The target is a bacterial cytoplasmic protein, or possibly one domain of it, and the binder is a 65-residue minibinder with three helices.

Target sequence: MNNPDLAKISDLKVDQKNLYREEVITDMKFATIRQLIPVLPDGQRDDRRNILFFGHTQIVTPGGALPLQFEIDAKSLKQAMDLFPEAVKKAFEELVEEMKEAQRRSESRIVVPGTPPGGKIVMP

Starting binder sequence: SSREVRIRSLREVMRYVRRSMRMIERGEIPEEHLGFFGASTAEGALRFLRSFYEILERKLREALQ

Computed backbone of the complex, before any changes:
């Protein structure tokens, strides 16, 4: 490492047109919701842009906690909480489809039976 | 933001896959639970996880373009 890397860091600029106040809401169990509230450079709410919601949860597996992150198509925190279980299910099902592709590729090189047990969500 | 969440999600799942492979290599996952990784043996589970990791790497590269 040398000084050229430091000079590049000094050229970084905050994108003042894409600012959000991020709030993290959790039930201290299985649900975490990131609420991104758009703001102007002075910190005031930017009413021209929509609030964004993202969810995060973990599923218990033999390999430990399997993280899932997803967008929640909601207009309020309450709606985001109401939609959270279905959003988790959809995210998990999409991951299972990727695991099925991996299984097919693994079988084309080796003869190993079995598909990961999917479709059942285990919450802590 | 959807793209950024997708990238973050891929990176987190890839870390989970690497951790799972290390646990299997260390014998920390009982054989009766290897079916979760589509296999009856540690070798088979590792082969599955390597394939899954390759798929995730490809998707991450596509998301970063």
């Amino acid at each position: 490492m040398n000084n050229p890397d430091l000079a590049k860091i000094s050229d970084l600029k905050v994108d003042q047109k894409n600012l959000y106040r991020e709030e993290v809401i959790t039930d201290m169990k299985f649900a975490t919701i990131r609420q991104l509230i758009p703001v102007l450079p002075d910190g005031q709410r930017d009413d021209r842009r929509n609030i964004l919601f993202f969810g995060h949860t973990q599923i218990v597996t033999p390999g430990g906690a399997l993280p899932l992150q997803f967008e929640i198509d909601a207009k309020s925190l309450k709606q985001a909480m109401d939609l959270f279980p279905e959003a988790v299910k959809k995210a998990f099902e999409e991951l299972v489809e990727e695991m099925k592709e991996a299984q097919r590729r693994s079988e084309s090189r080796i003869v190993v039976p079995g598909t990961p047990p999917g479709g059942k969500i285990v919450m802590p | 933001s959807s793209r950024e969440v997708r990238i973050r999600s891929l990176r987190e799942v890839m870390r989970y896959v690497r951790r799972s492979m290390r646990m299997i290599e260390r014998g920390e996952i009982p054989e009766e639970h290897l079916g979760f990784f589509g296999a009856s043996t540690a070798e088979g589970a590792l082969r599955f996880l390597r394939s899954f990791y390759e798929i995730l790497e490809r998707k991450l590269r596509e998301a970063l373009q």

The site on the target includes a loop from T61 to G64, a strand from A65 to E71, the nearby strand residues R34 and F54, and a helical face from F92 to S106. The binder's first helix follows the strand, its second meets the loop, and its third lies against the helical face. All structures and outcomes here are predictions from a model, and none has been checked by experiment. Each trial mutates the incumbent, the best binder so far, and is compared with it.

What happens when the binder changes S to Y at position 2 and H to F at position 33?

Prediction: The variant is a poorer predicted binder. In the first helix, S2 donates a hydrogen bond to the target's E71, which the much longer tyrosine only grazes. In the second helix, F33 rests on the target's P62 just as histidine does. The lost hydrogen bond is the likelier cause, although the mutations are not tested separately.

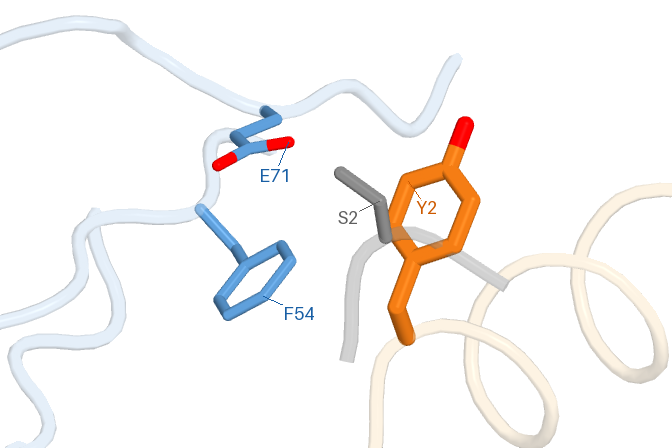
S to Y at position 2 is shown near the target's F54 and E71, with the old side chain gray, the new one orange and target residues blue. The close-ups each come from a single predicted structure, whose polar contacts are dashed; the discussion ignores those that don't recur across predictions.

How does the binder respond to F to S at position 37 with K to N at position 59?

Prediction: Predicted affinity is far lower, and the model cannot place the binder reliably. In the incumbent, F37 of the second helix lightly touches the target's P62, G63 and Q103, while K59 of the third lies against the target's E98. Replacing a large hydrophobic ring may leave a cavity, and asparagine lacks the charge that suits a glutamate neighbor. Either could matter.

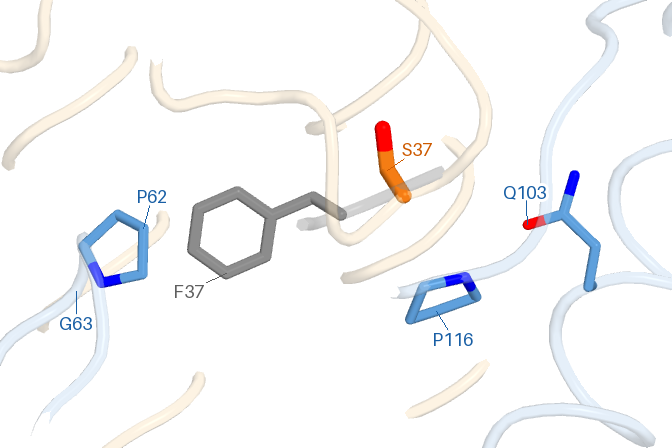
F to S at position 37 is overlaid on the earlier design's pose, with the target's P62, G63, Q103 and P116.

What does R to W at position 19 do?

Prediction: This mutation is expected to reduce affinity. From the first helix, R19 forms a hydrogen bond to the backbone of the target's A65. Tryptophan loses that bond and only brushes the target's G63, and a new contact between the binder's Y16 and the target's G64 does not compensate. Exposed backbone seems better served by a flexible donor than by a rigid ring.

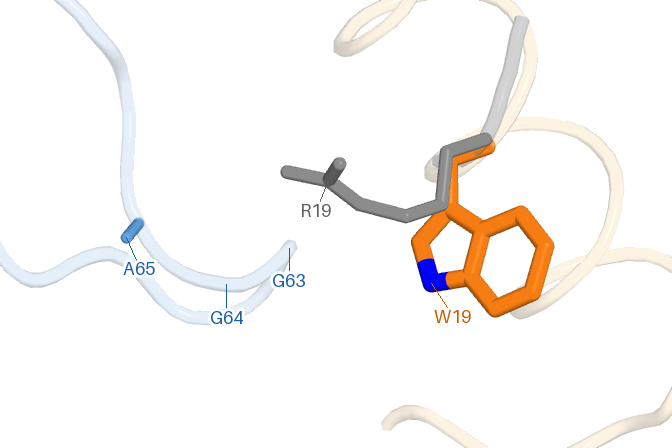
R to W at position 19 appears beside the target's G63, G64 and A65.

What follows from Y to R at position 16 and F to K at position 36?

Prediction: The pair is computed to be strongly unfavorable, leaving no dependable binding arrangement. The binder's Y16, in the first helix, hydrogen bonds to the target's T61 and covers T61, G63, A65 and L66. Its F36, in the second helix, sits against the target's T61, P62 and P117. Both rings give way to charged chains, which probably suit this largely nonpolar surface badly.

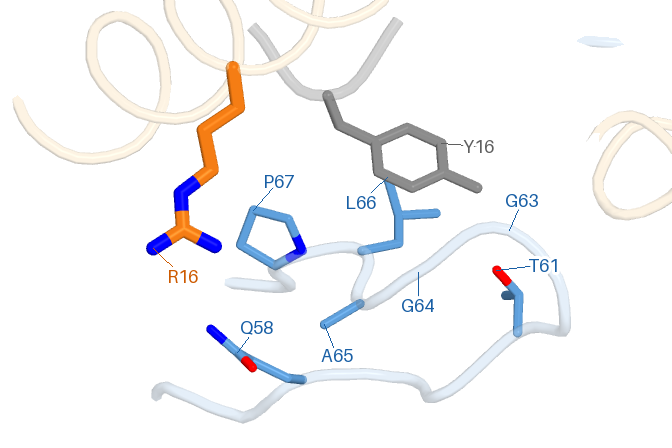
Y to R at position 16 is drawn with the target's Q58, T61 and G63 through P67.

And F to M at position 36, together with R to L at position 47?

Prediction: The result is a much poorer predicted binder, whose placement is uncertain. Methionine keeps position 36 hydrophobic but lacks the flat face that phenylalanine offers the target's prolines. The other mutation replaces R47, which touches the target's I110 from the third helix, so the loss cannot be assigned to the ring alone.

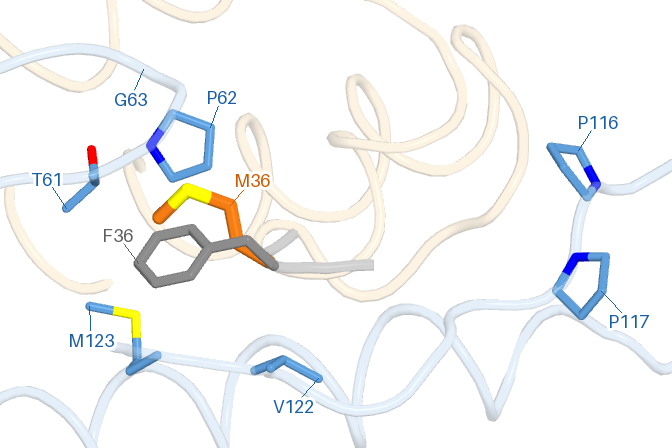
F to M at position 36 is shown among target residues including T61, P62, P116 and P117.

How do S to E at position 51 and K to Y at position 59 fare?

Prediction: Predicted affinity is lower. In the third helix, S51 touches the target's A102, and glutamate extends that contact to R105 and S106 without forming a salt bridge. Y59 stays against the target's E98 but gives up lysine's complementary charge. Lost charge attraction or a crowded glutamate might be responsible; wider contact evidently does not guarantee improvement.

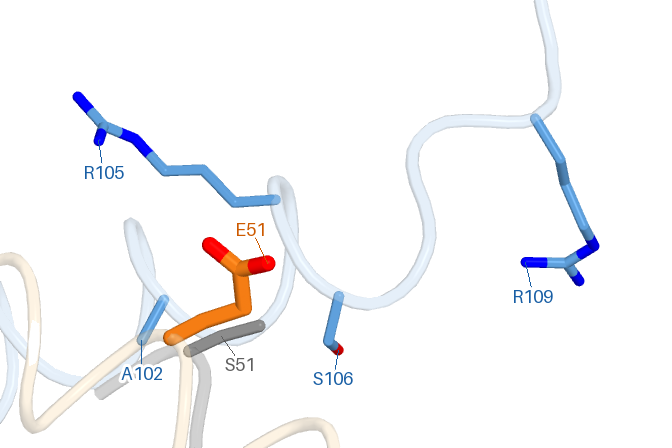
S to E at position 51 faces the target's A102, R105, S106 and R109.

What comes of G to W at position 35 and F to I at position 36?

Prediction: These mutations are expected to reduce affinity sharply, and no trustworthy pose emerges. The binder's G35 just reaches the target's T115, so tryptophan may have too little room there. Next door, branched isoleucine replaces the ring that lies on the target's T61 and P62. Added bulk and altered shape are both plausible causes.

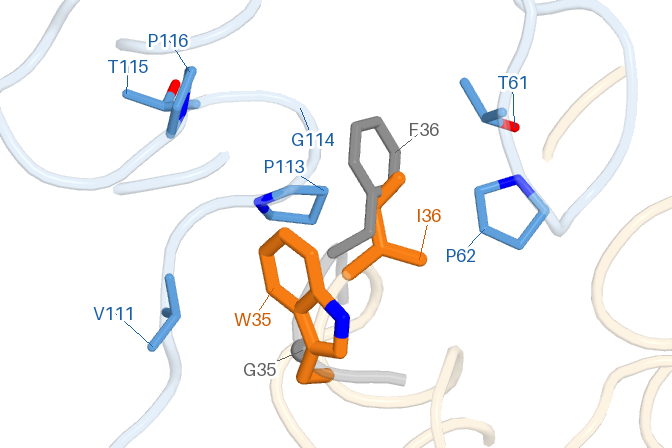
F to I at position 36 and G to W at position 35 are shown with target residues including T61, P62 and T115.

What is the effect of E to D at position 12 with F to L at position 52?

Prediction: The variant is a better predicted binder and becomes the incumbent. In the first helix, D12 keeps the hydrogen bond to the target's Q69 and the contact with P67, though it no longer packs against Q69. In the third, L52 keeps the target's E98, M99 and A102 but leaves L95. The contacts do not explain the gain, although smaller side chains may let the helices settle more comfortably.

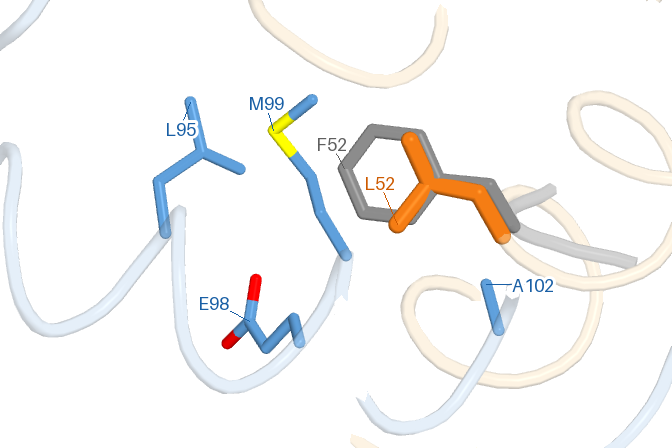
F to L at position 52 is drawn against the target's L95, E98, M99 and A102.

What if the binder now takes R to Y at position 6 and D to R at position 12?

Prediction: Predicted affinity falls steeply, and the binding mode is left unresolved. R6 forms a salt bridge with the target's E98 in the starting design but has no persistent target contact in the incumbent. At position 12, a long positive chain replaces the short acceptor bonded to the target's Q69. That looks the more disruptive mutation, though neither is isolated.

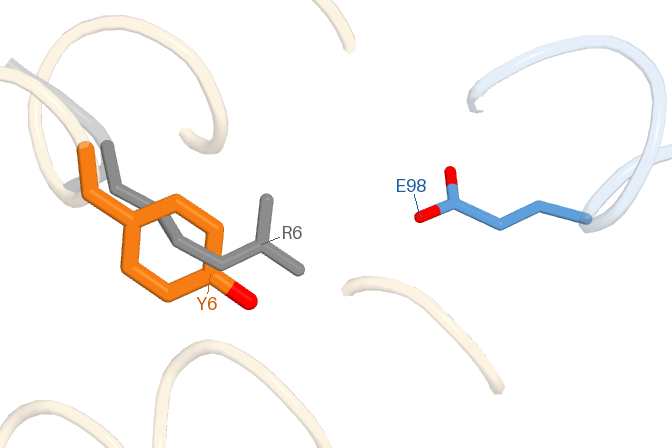
R to Y at position 6 is superimposed on the earlier design's pose near the target's E98.

How about S to N at position 9 and S to A at position 51?

Prediction: The combination is computed to be favorable, so both mutations enter the incumbent. In the first helix, S9 hardly reaches the target's Q69, whereas asparagine packs against it and hydrogen bonds to its backbone. A51 keeps the contact with the target's A102, and alanine is both less polar and a better helix former than serine. Either or both could supply the gain.

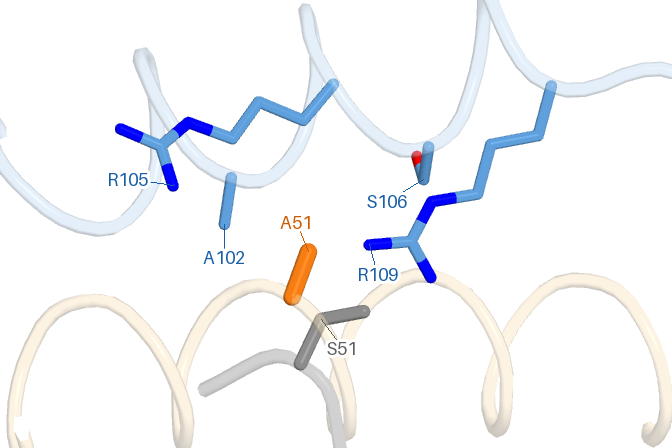
S to A at position 51 appears with the target's A102, R105, S106 and R109.

What does F to M at position 48 bring?

Prediction: Predicted affinity is higher, and this variant takes over as the incumbent. From the third helix, methionine touches the same target residues as phenylalanine: M99, A102 and Q103. Elsewhere, the binder's V13 loses contact with the target's L66. The mutation earns the credit on its own, but the contacts give no clear reason. A flexible chain may simply fit this helical surface better.

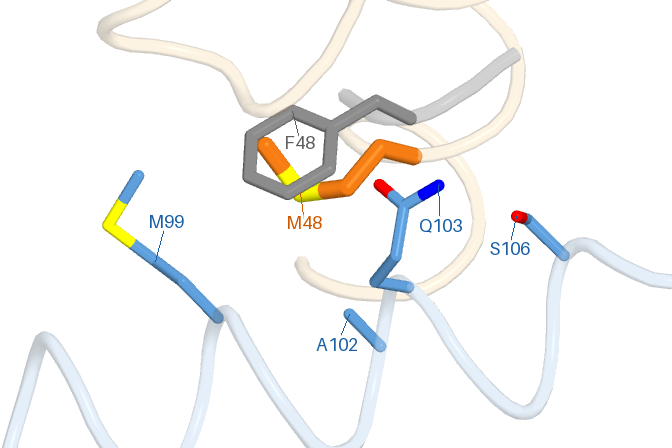
F to M at position 48 is shown beside the target's M99, A102, Q103 and S106.

What results from Y to E at position 16 and F to W at position 36?

Prediction: This is a far poorer predicted binder, with no convincing placement on the target. Glutamate removes the ring and hydroxyl that engage the target's T61 and its surroundings. Tryptophan keeps position 36 aromatic but may be too large beside the target's P62. With both changed, aromatic character at position 36 is not enough to preserve the interface.

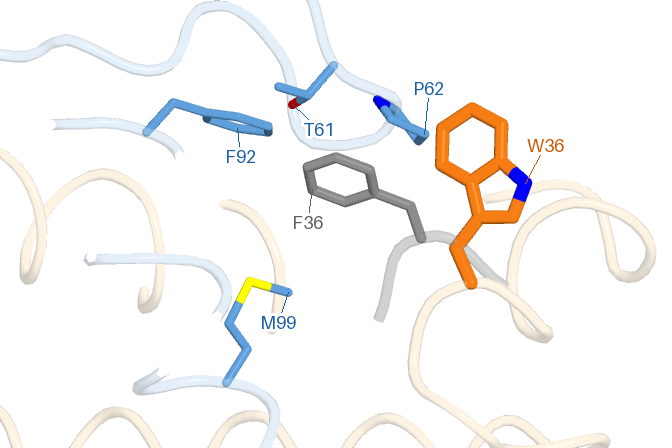
F to W at position 36 is placed on the earlier design's pose with the target's T61, P62, F92 and M99.

Where do N to Y at position 9 and S to T at position 20 lead?

Prediction: Predicted affinity is essentially unchanged, and the incumbent stays. Y9 still lies against the target's Q69 but loses the backbone hydrogen bond. T20, also in the first helix, makes firmer contact with the target's G63 than serine does. The binder's F37 gains packing on the target's P62, while its V13 and M48 part from the target's L95 and M99, respectively. These gains and losses may cancel.

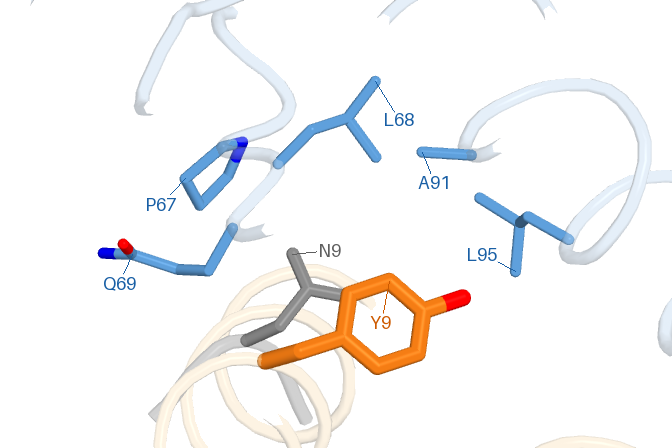
N to Y at position 9 is drawn with the target's P67, L68, Q69, A91 and L95.

What happens with F to H at position 37?

Prediction: The mutation is computed to be highly unfavorable. F37 skims the target's P62, G63, M99 and Q103, while histidine retains only a faint touch on G63. The binder's M48 also loses the target's M99, although its V13 regains the target's L66. Light contacts can hide an important role: this hydrophobic ring may support the packing between the target's loop and helix, which would also fit the earlier serine result.

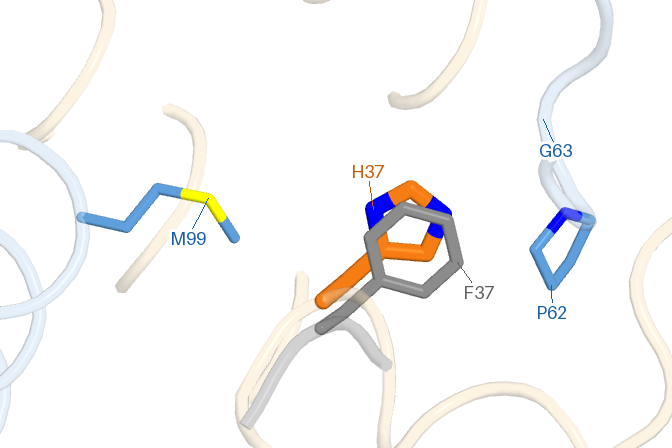
F to H at position 37 sits near the target's P62, G63 and M99.

How does the binder fare with V to N at position 5 and D to T at position 12?

Prediction: The pair is expected to reduce affinity. In the first helix, V5 nestles against the target's F54, Q69 and F70, of which asparagine keeps only F54. T12 preserves aspartate's contacts with the target's P67 and Q69. The binder's V13 leaves the target's L95, while its F36 gains packing and a backbone hydrogen bond with the target's G114. Placing a polar amide in an aromatic patch is the likelier cost.

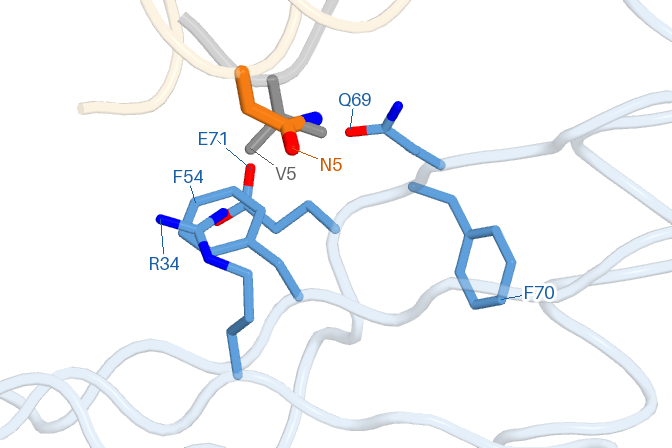
V to N at position 5 is shown with the target's R34, F54, Q69, F70 and E71.

What about R to K at position 19?

Prediction: The variant is a comparable predicted binder and does not replace the incumbent. R19 now hydrogen bonds to the backbone of the target's G63 and A65, and lysine keeps the bond to G63. Taken with the tryptophan trial, this suggests that a flexible, positive donor matters more than the particular bond to A65.

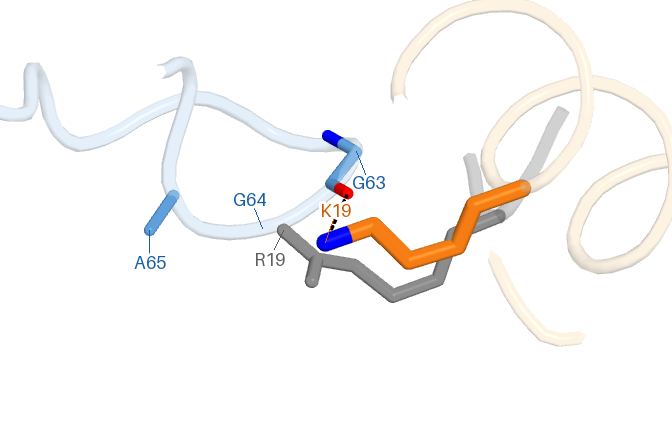
R to K at position 19 is drawn next to the target's G63, G64 and A65.

What do V to M at position 13 and I to M at position 55 do?

Prediction: Predicted affinity is much lower. In the first helix, M13 adds the target's L66 to valine's contact with L95. In the third, M55 keeps the target's E101 and A102 but trades R105 for E98. The binder's S2 loses its hydrogen bond to the target's E71, and its M48 loses the target's M99 and A102. The longer chains may push the binder out of its fit.

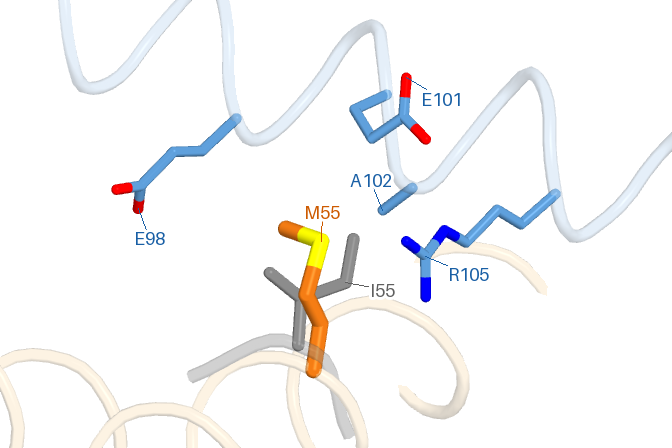
I to M at position 55 appears against the target's E98, E101, A102 and R105.

The best design overall carries S to N at position 9, E to D at position 12, F to M at position 48, S to A at position 51 and F to L at position 52. It is a far better predicted binder than the starting design, and its interface is modelled with confidence.

Final binder sequence: SSREVRIRNLRDVMRYVRRSMRMIERGEIPEEHLGFFGASTAEGALRMLRALYEILERKLREALQ

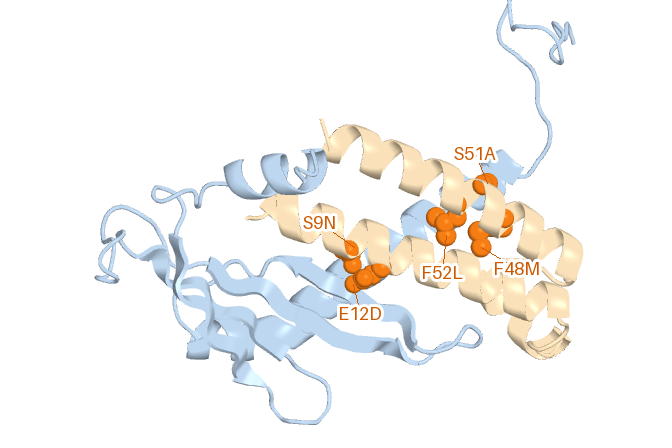
The final complex shows the target in pale blue and the binder in pale orange, with side chains that differ from the start as orange spheres.

Along the target's strand, the predictions favor a small hydrogen-bonding residue at binder position 2, a compact hydrophobe at 5, and short polar residues at 9 and 12 to meet the target's Q69, though tyrosine at 9 is tolerated alongside threonine at 20. Around the target's loop, they favor keeping the binder's Y16, F36 and F37, with arginine or lysine at 19 to reach the backbone. The evidence is direct for F37, whereas Y16 and F36 are only ever changed in pairs of mutations.

Against the target's helix, the predictions favor methionine at binder position 48, alanine at 51, leucine at 52 and isoleucine at 55, with lysine at 59 opposite the target's E98. They argue against polar replacements at 5 and 37, charges at 16 and 36, tryptophan at 19, and lengthening 13 and 55 together. On this target, a close fit appears to count for more than added bulk or extra contacts.